# Side-chain chemistry at a nanobody interface with methenyltetrahydrofolate cyclohydrolase

A surface of helices edged by loops poses a mixed chemical problem: a binder must cover its nonpolar side chains while replacing the water stripped from its polar groups. Here that surface belongs to methenyltetrahydrofolate cyclohydrolase from Halobacteroidaceae, and the binder is a nanobody. All structures and binding effects below are predictions, and none is an experimental observation.

Target sequence: MIEEEKIGKFLDDFASDKHTPGGGSAAALSGALGAASTCMVASLTVGKDDYADVKEKMEELIADTTELKDDYLELVDKDMEVFNDFMEALKLPKETEEEKEKRAEALKEASIEATEVPFAMAKKSLEVLKQALIAAKKGNIQAVSDAGVGAIEAWAALEAAELNVNINLASMNNEEYVAKKRQEMKELKEEAKELKEEVLEITNEKIG

Starting nanobody: EVQLVESGGGLVQAGGSLRLSCVASGIKRLLLLMAWYRQPPGNERDWVATIYRYSTSYADSVKGRFTVSRDNAKNTLYLQMNSLEPEDTATYYCWDPISDIWGQGTLVTVSS

Predicted complex (target, then binder):
């Protein structure tokens, strides 16, 4: 479980020639940092008299960003499991036409999963950006830079996840799925870019 | 369409080494997932090794003796076979699981 790993050991392994962790792990951890930074803003806002009017909203933000942070950590583990799914599919019987068809379907499903895991990371980055916007607008002014940090980390997670989506799409023999996923990623990224720019504009204005 | 051509097979004494190559042509996508299989005389094809991106897996019978690798610039998959045993005698095939395309095979014979 990635959440029990020491940061130093993870980084040493990531920087090595070891097969894991890889770029998908980096994307998910950036997203977790984005969620955590956004959560920090809400945590520093709730319970302050000056912010009593936004207390319930900040409690919701804490809950939502905590879930997003934990989801990202789970996605690190899921990204590592994709290789095992390919291995299990390759071990299926292949001698009859029926067996060949079942194995081909299992491989197709594993290829889709390999793409959907990093795509889920990108989708969660959009949600973090939405939360960071609320934090920047309504959160404790003394922590507004951490809303900006949250947006930057979520955007980095999205772009890193997009690369992992694209490398898997480039390997597929499934034109309809590839075309659909590329369009979904484009739309997601366009919305996320607008949110990121708005968060940073608000953050920088409030800093002065 | 992807076409796969294996080479590098031959006769080798037990304890020896061979390096098999699988050259891919007609590539219109990245070949992230590739595999090696072997067919001993009179037997079914058995899984040997798989490479997915930079991750590899091996059948227990070849772990520590065989290494799969590739040269993306040459679109070539390799199987380095060390410490060969007579039981490794087989026709070796490379396979693109996504397209279900096999090579023609290359014969490896390991003598006592």
């Amino acid at each position: 479980m990635i959440e029990e790993e020491k940061i130093g050991k993870f980084l040493d392994d990531f920087a090595s020639d070891k097969h894991t962790p890889g770029g998908g792990s980096a994307a998910a951890l950036s997203g977790a940092l984005g969620a955590a930074s956004t959560c920090m803003v809400a945590s520093l806002t709730v319970g302050k008299d000056d912010y009593a009017d936004v207390k319930e909203k900040m409690e919701e933000l804490i809950a939502d960003t905590t879930e997003l942070k934990d989801d990202y950590l789970e996605l690190v583990d899921k990204d590592m499991e994709v290789f095992n799914d390919f291995m299990e599919a390759l071990k299926l019987p292949k001698e009859t036409e029926e067996e060949k068809e079942k194995r081909a379907e299992a491989l197709k499903e594993a290829s889709i999963e390999a793409t959907e895991v990093p795509f889920a990371m990108a989708k969660k980055s959009l949600e973090v950006l939405k939360q960071a916007l609320i934090a920047a607008k309504k959160g404790n002014i003394q922590a507004v830079s951490d809303a900006g940090v949250g947006a930057i980390e979520a955007w980095a997670a999205l772009e890193a996840a997009e690369l992992n989506v694209n490398i898997n799409l480039a390997s597929m023999n499934n034109e309809e799925y590839v075309a659909k996923k590329r369009q979904e990623m484009k739309e997601l990224k366009e919305e996320a870019k607008e949110l990121k720019e708005e968060v940073l504009e608000i953050t920088n204005e409030k800093i002065g | 369409e992807v076409q796969l051509v294996e080479s590098g097979g031959g006769l080798v004494q037990a304890g020896g080494s061979l390096r098999l190559s699988c050259v891919a042509s007609g590539i219109k996508r990245l070949l992230l997932l590739m595999a090696w299989y072997r067919q001993p005389p009179g037997n079914e094809r058995d899984w040997v090794a798989t490479i997915y991106r930079y991750s590899t897996s091996y059948a227990d019978s070849v772990k520590g003796r065989f290494t799969v690798s590739r040269d993306n610039a040459k679109n070539t998959l390799y199987l380095q076979m060390n410490s060969l045993e007579p039981e490794d005698t087989a026709t070796y095939y490379c396979w693109d699981p996504i397209s279900d395309i096999w090579g023609q095979g290359t014969l490896v014979t390991v003598s006592s």

Numbering runs sequentially along each chain and follows no antibody scheme. Each trial mutates the parent, meaning the best design so far.

## The binding loops

Trial 1 makes Y52W in CDR2. The starting design has no reliable placement on the target, so the tyrosine has no assignable contacts. Predicted binding is reduced. The tryptophan variant also lacks a dependable pose, leaving the effect of the larger ring unexplained.

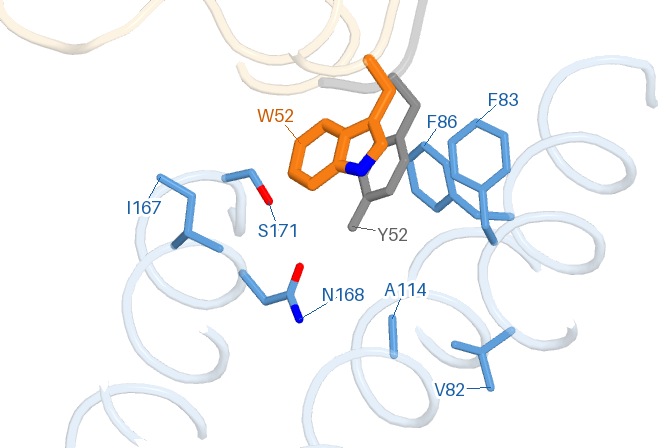
Y52W near target V82, F83, F86 and N168, with the old side chain gray, the new one orange and target residues blue. In every panel, a dashed line is a polar contact in that particular model; some don't hold up in repeat predictions, and the text doesn't count them.

Trial 2 combines L30E+Y52L+I98N, one mutation in each CDR, again at residues with no established partners. The set is predicted to be damaging. The complex remains uncertain, and no single mutation can be blamed.

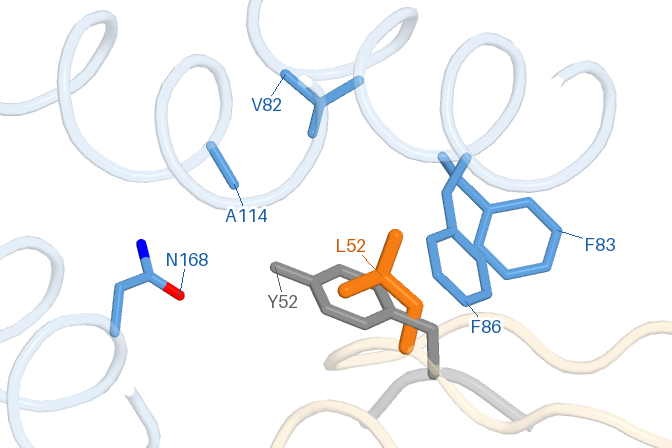
Y52L near target V82, F83, F86 and N168.

In trial 3, I98V removes one carbon from the CDR3 isoleucine, whose contacts are unknown. Predicted binding falls, and there is still no trustworthy pose to suggest why.

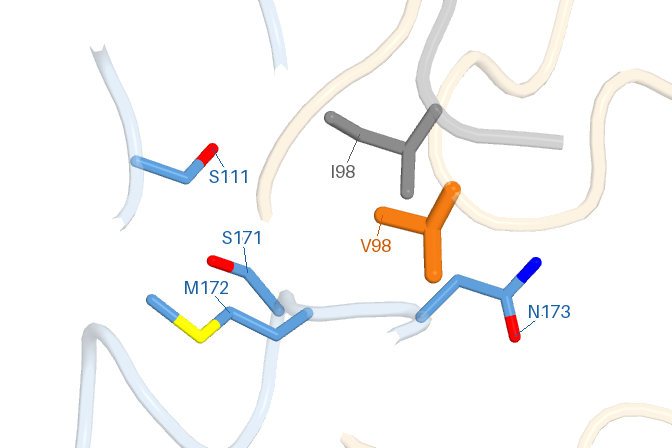
I98V near target S111, S171, M172 and N173.

Trial 4 replaces the same isoleucine with an acid, I98E. Predicted binding is improved, and this variant becomes the parent. A defined pose emerges, with E98 lying against target M172 and N173 and hydrogen bonding to the N173 backbone. Glutamate probably suits this loop because its methylenes can pack while its carboxylate accepts a hydrogen bond, which an aliphatic side chain cannot do.

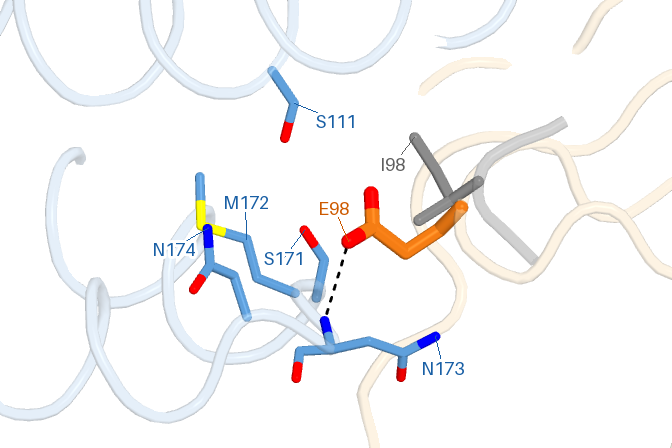
I98E beside target S171, M172, N173 and N174.

## CDR2 and the aromatic patch

Trial 5 introduces S55Q, where the CDR2 serine touches and hydrogen bonds to target H19. The mutation is predicted to be advantageous and is kept. Glutamine gives up the hydrogen bond but spans target H19 and F83, and binder Y52 gains contact with target V82. The wider coverage apparently outweighs losses in the framework, where Y37 no longer bonds to the target's L90 backbone and E44 leaves the target's E95.

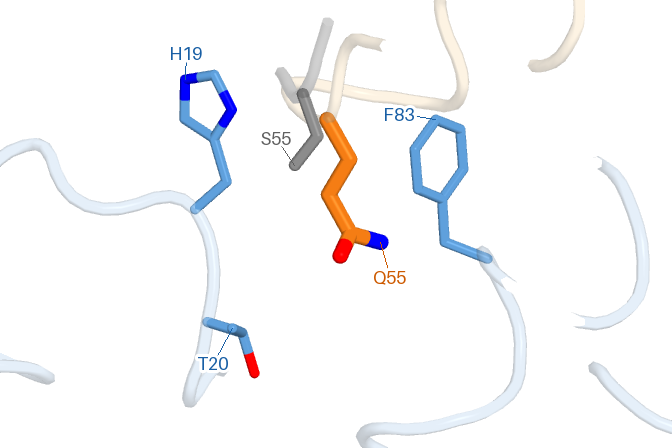
S55Q beside target H19, T20 and F83.

Trial 6 tests Y52L alone. The parent's tyrosine rests on target V82, F83 and F86 and hydrogen bonds to N168. Predicted binding is sharply reduced. Leucine still meets the phenylalanines but loses V82 and N168, suggesting that nonpolar packing alone is insufficient here. Binder R29 also loses its bond to target N173, and binder L32 its contact with target N168.

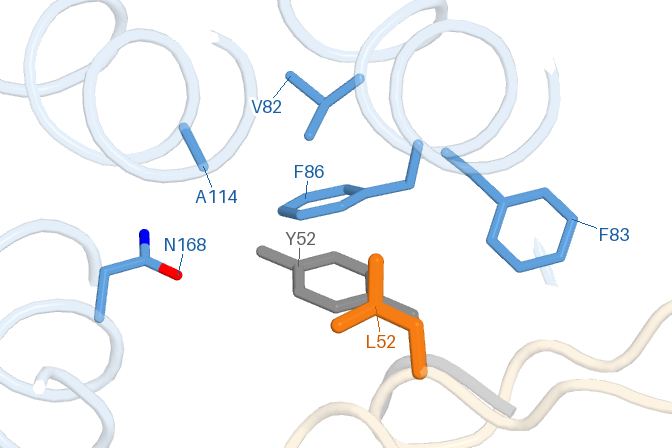
Y52L among target V82, F83, F86 and N168.

Trial 7 makes Y52R+T56K+S99D. Y52 holds the contacts just described, T56 in CDR2 grazes target H19 and F83, and S99 in CDR3 only brushes target N173. Predicted binding improves, and all three mutations pass into the parent. R52 packs on target F83 and F86 and keeps the N168 bond, D99 forms a hydrogen bond to N173, and K56 remains marginal. The new bond may contribute, although no mutation is isolated. The R29 and L32 contacts lost in trial 6 disappear here too, so the missing N168 bond is a likelier explanation for leucine's result.

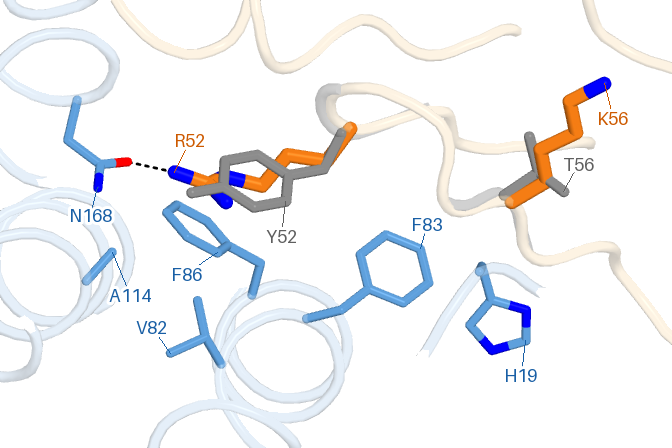
Y52R and T56K with target H19, F83, F86 and N168.

## CDR1 and its neighbors along the target helices

Trial 8 makes L32W, enlarging a CDR1 leucine seated against target I167 and S171. This is predicted to be strongly damaging. Tryptophan keeps those partners and adds target N168, while binder R29 gains target M172 and N173 and binder R53 loses target I167. The bulky ring may displace its neighbors, but the contacts alone do not explain so large a penalty.

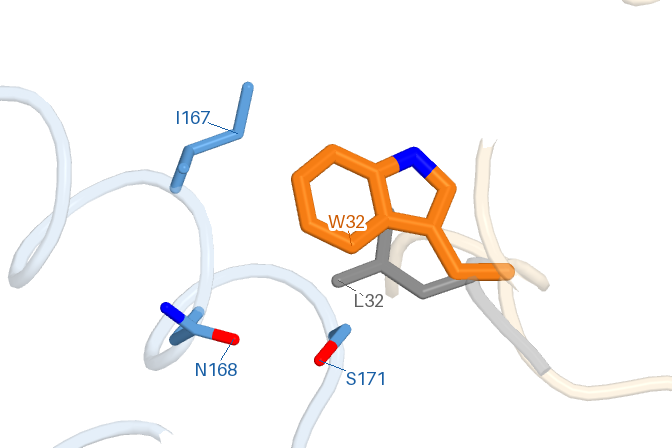
L32W against target I167, N168 and S171.

Trial 9 combines R29A+S57K+D99E. In the parent, R29 of CDR1 bonds to the target's S171 backbone, S57 of CDR2 lies on target F83 and M87, and D99 bonds to target N173. A large reduction in predicted binding follows. K57 and E99 preserve their predecessors' contacts, and binder P97 gains target L90, but A29 barely reaches target A170. Binder L30 also loses its packing on target A170 and S171 and its main-chain hydrogen bond with A170. Loosening of CDR1 is a plausible cause, though it cannot be assigned to R29A alone.

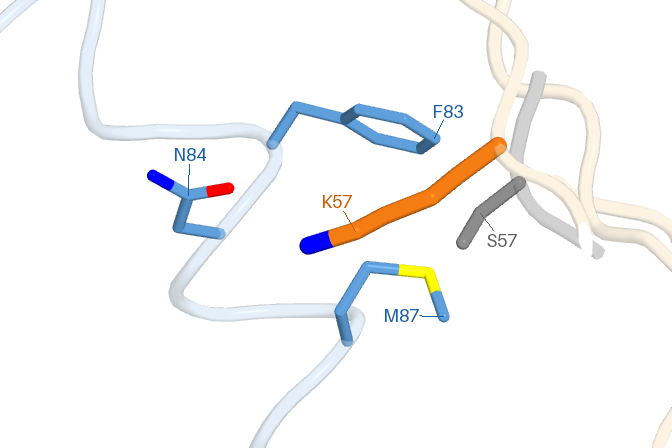
S57K beside target F83, N84 and M87.

Trial 10 makes L32W+Q55T+D99E, altering the leucine on target I167 and S171, the glutamine on H19 and F83, and the aspartate bonded to N173. Predicted binding drops steeply. The variant cannot be placed with confidence, so its contacts are unknown. L32W carries a large penalty by itself and could account for the result.

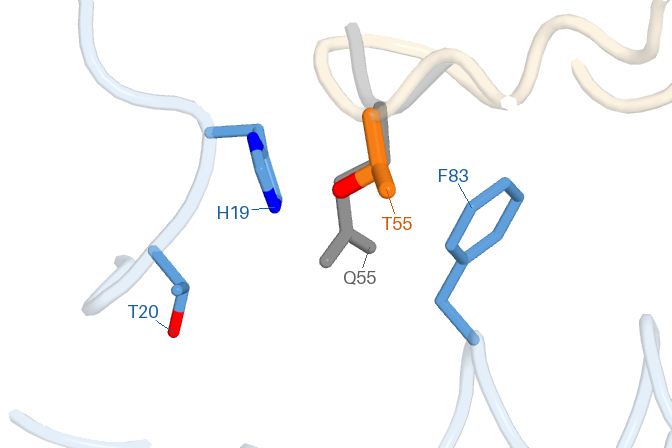
Q55T near target H19, T20 and F83, with the variant laid onto the parent's pose.

## CDR2 from center to rim

In trial 11, R52K+Y54W+S57G changes three CDR2 residues. R52 packs on target F83 and F86 and bonds to N168, Y54 touches H19, and S57 meets F83 and M87. The combination is predicted to be severely damaging. W54 stays on H19, but K52 keeps the phenylalanines without the N168 bond, as leucine did. G57 makes only glancing contact, and binder T50 loses target M87. New framework and CDR3 contacts with target L90, E95 and L107 evidently fail to compensate. Both the lost bond and the thinner packing may matter.

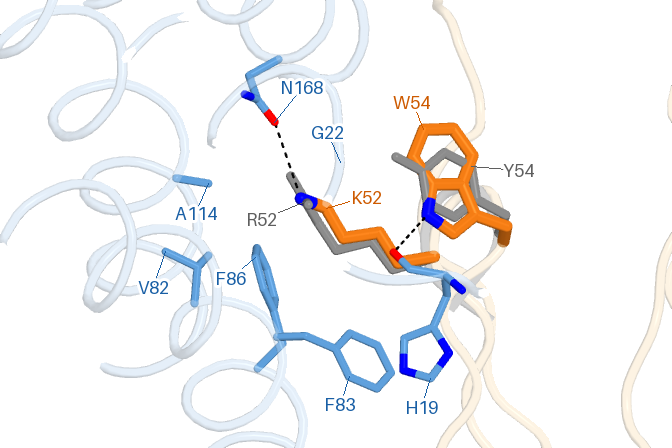
R52K and Y54W with target H19, F83, F86 and N168.

Trial 12 makes R53N, shortening a CDR2 arginine that leans on target I167. Predicted binding is essentially unchanged, and the parent stays. Asparagine scarcely reaches I167, and binder Y54 loses target H19, which suggests that both contacts are peripheral.

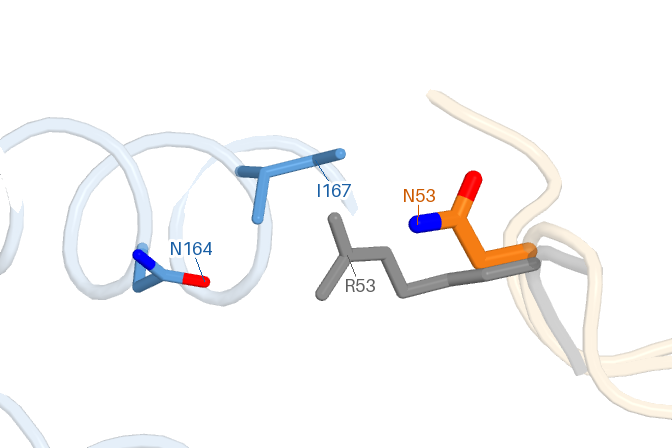
R53N near target N164 and I167.

## Where CDR1 and CDR3 meet the target

Trial 13 makes L30R+E98T+D99T. Binder L30 covers target I167, A170 and S171 and shares a main-chain hydrogen bond with A170. E98 packs on target M172 and N173, bonding to N173 through both side chain and backbone, and D99 also bonds to N173. Predicted binding is greatly reduced. R30 retains only the A170 interactions, neither threonine bonds to N173, and binder Y54 leaves target H19. Weaker CDR1 packing and the release of CDR3 probably both contribute, but cannot be separated.

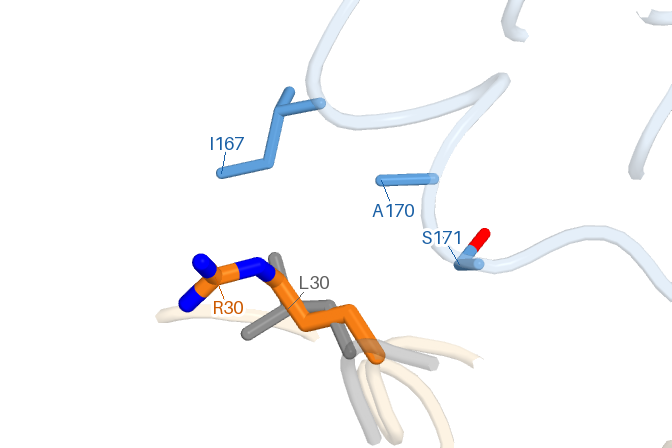
L30R beside target I167, A170 and S171.

Trial 14 introduces L33D at a CDR1 leucine that packs on target F86. The predicted damage is large. Aspartate hardly touches the ring, and binder R52 loses its bond to target N168, although binder W95 and P97 gain target L107 and F86, respectively. A carboxylate is probably costly to strip of water in such nonpolar surroundings.

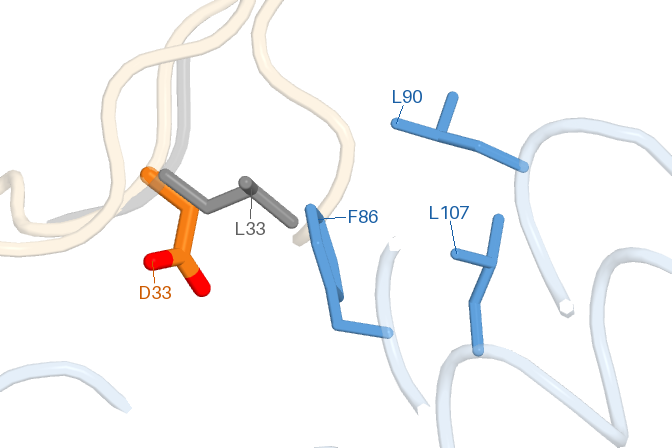
L33D near target F86, L90 and L107.

Trial 15 makes E98D, shortening by one methylene the glutamate that lies on target M172 and N173 and bonds to N173. Predicted binding is reduced. D98 merely skims target S111, S171 and N173, and binder D99 loses its N173 bond as well. Binder R29 shifts from target S171 to M172 and N173, and binder L30 loses S171. Charge is conserved, so the likely problem is the geometry of hydrogen bonding to N173.

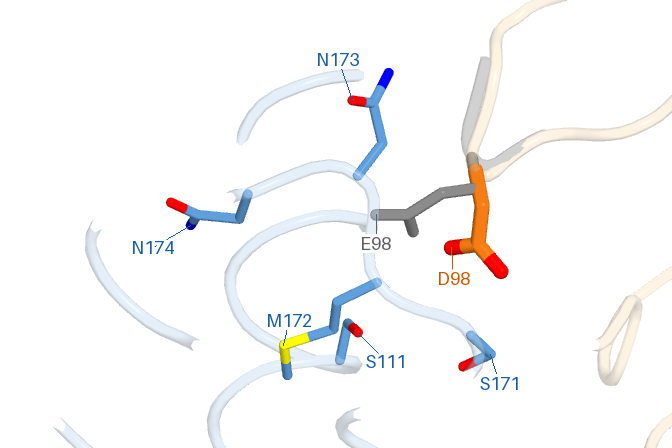
E98D beside target S111, S171, M172 and N173.

Trial 16 combines Y54W+S57A+E98S. The parent has Y54 on target H19, S57 on F83 and M87, and E98 on M172 and N173. The set is predicted to be tolerated, without gain, and is not carried forward. W54 bonds to the target backbone at K18 and H19, A57 preserves the packing, and S98 keeps its main-chain bond to N173. Binder R29 and L30 again leave target S171, with R29 now bonding to the M172 backbone and packing on M172 and N173. Unlike E98D, this variant keeps CDR3 bonded to N173, which may explain the difference, although the CDR2 mutations could mask a cost of serine.

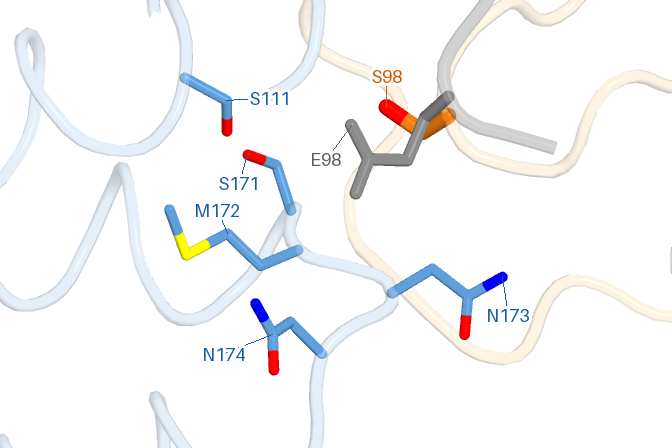
E98S beside target S111, S171, M172 and N173.

## The whole interface

The best design is the parent from trial 7, carrying Y52R+S55Q+T56K+I98E+S99D. Its predicted binding is much improved over the start, and its interface is modelled with moderate confidence.

Final nanobody: EVQLVESGGGLVQAGGSLRLSCVASGIKRLLLLMAWYRQPPGNERDWVATIRRYQKSYADSVKGRFTVSRDNAKNTLYLQMNSLEPEDTATYYCWDPEDDIWGQGTLVTVSS

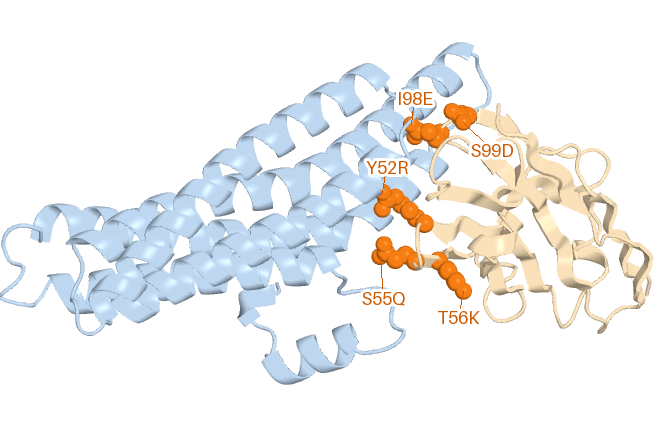
The final complex, with the target pale blue, the binder pale orange and side chains that differ from the start as orange spheres.

Against the target's nonpolar patch of F83, F86, M87 and L90, the predictions favor close packing, supplied by binder L33, W47, T50 and W95. Binder position 52 is best served by a side chain that lies on the phenylalanines and also bonds to target N168, as arginine and tyrosine do. Glutamine at 55 bridges target H19 and F83, while serine or alanine fits at 57.

Along target I167 to N173, the predictions favor leucines at binder positions 30 and 32, with R29 bonding to the target backbone. CDR3 should hydrogen bond to N173. Glutamate at 98 has the clearest support, with aspartate at 99 supported only in combination. Positions 53 and 54 appear more permissive.

The predictions argue against tryptophan at 32, aspartate at 33 or 98, and leucine at 52. More generally, they disfavor mutations that release target N168 or N173, even when new contacts appear elsewhere.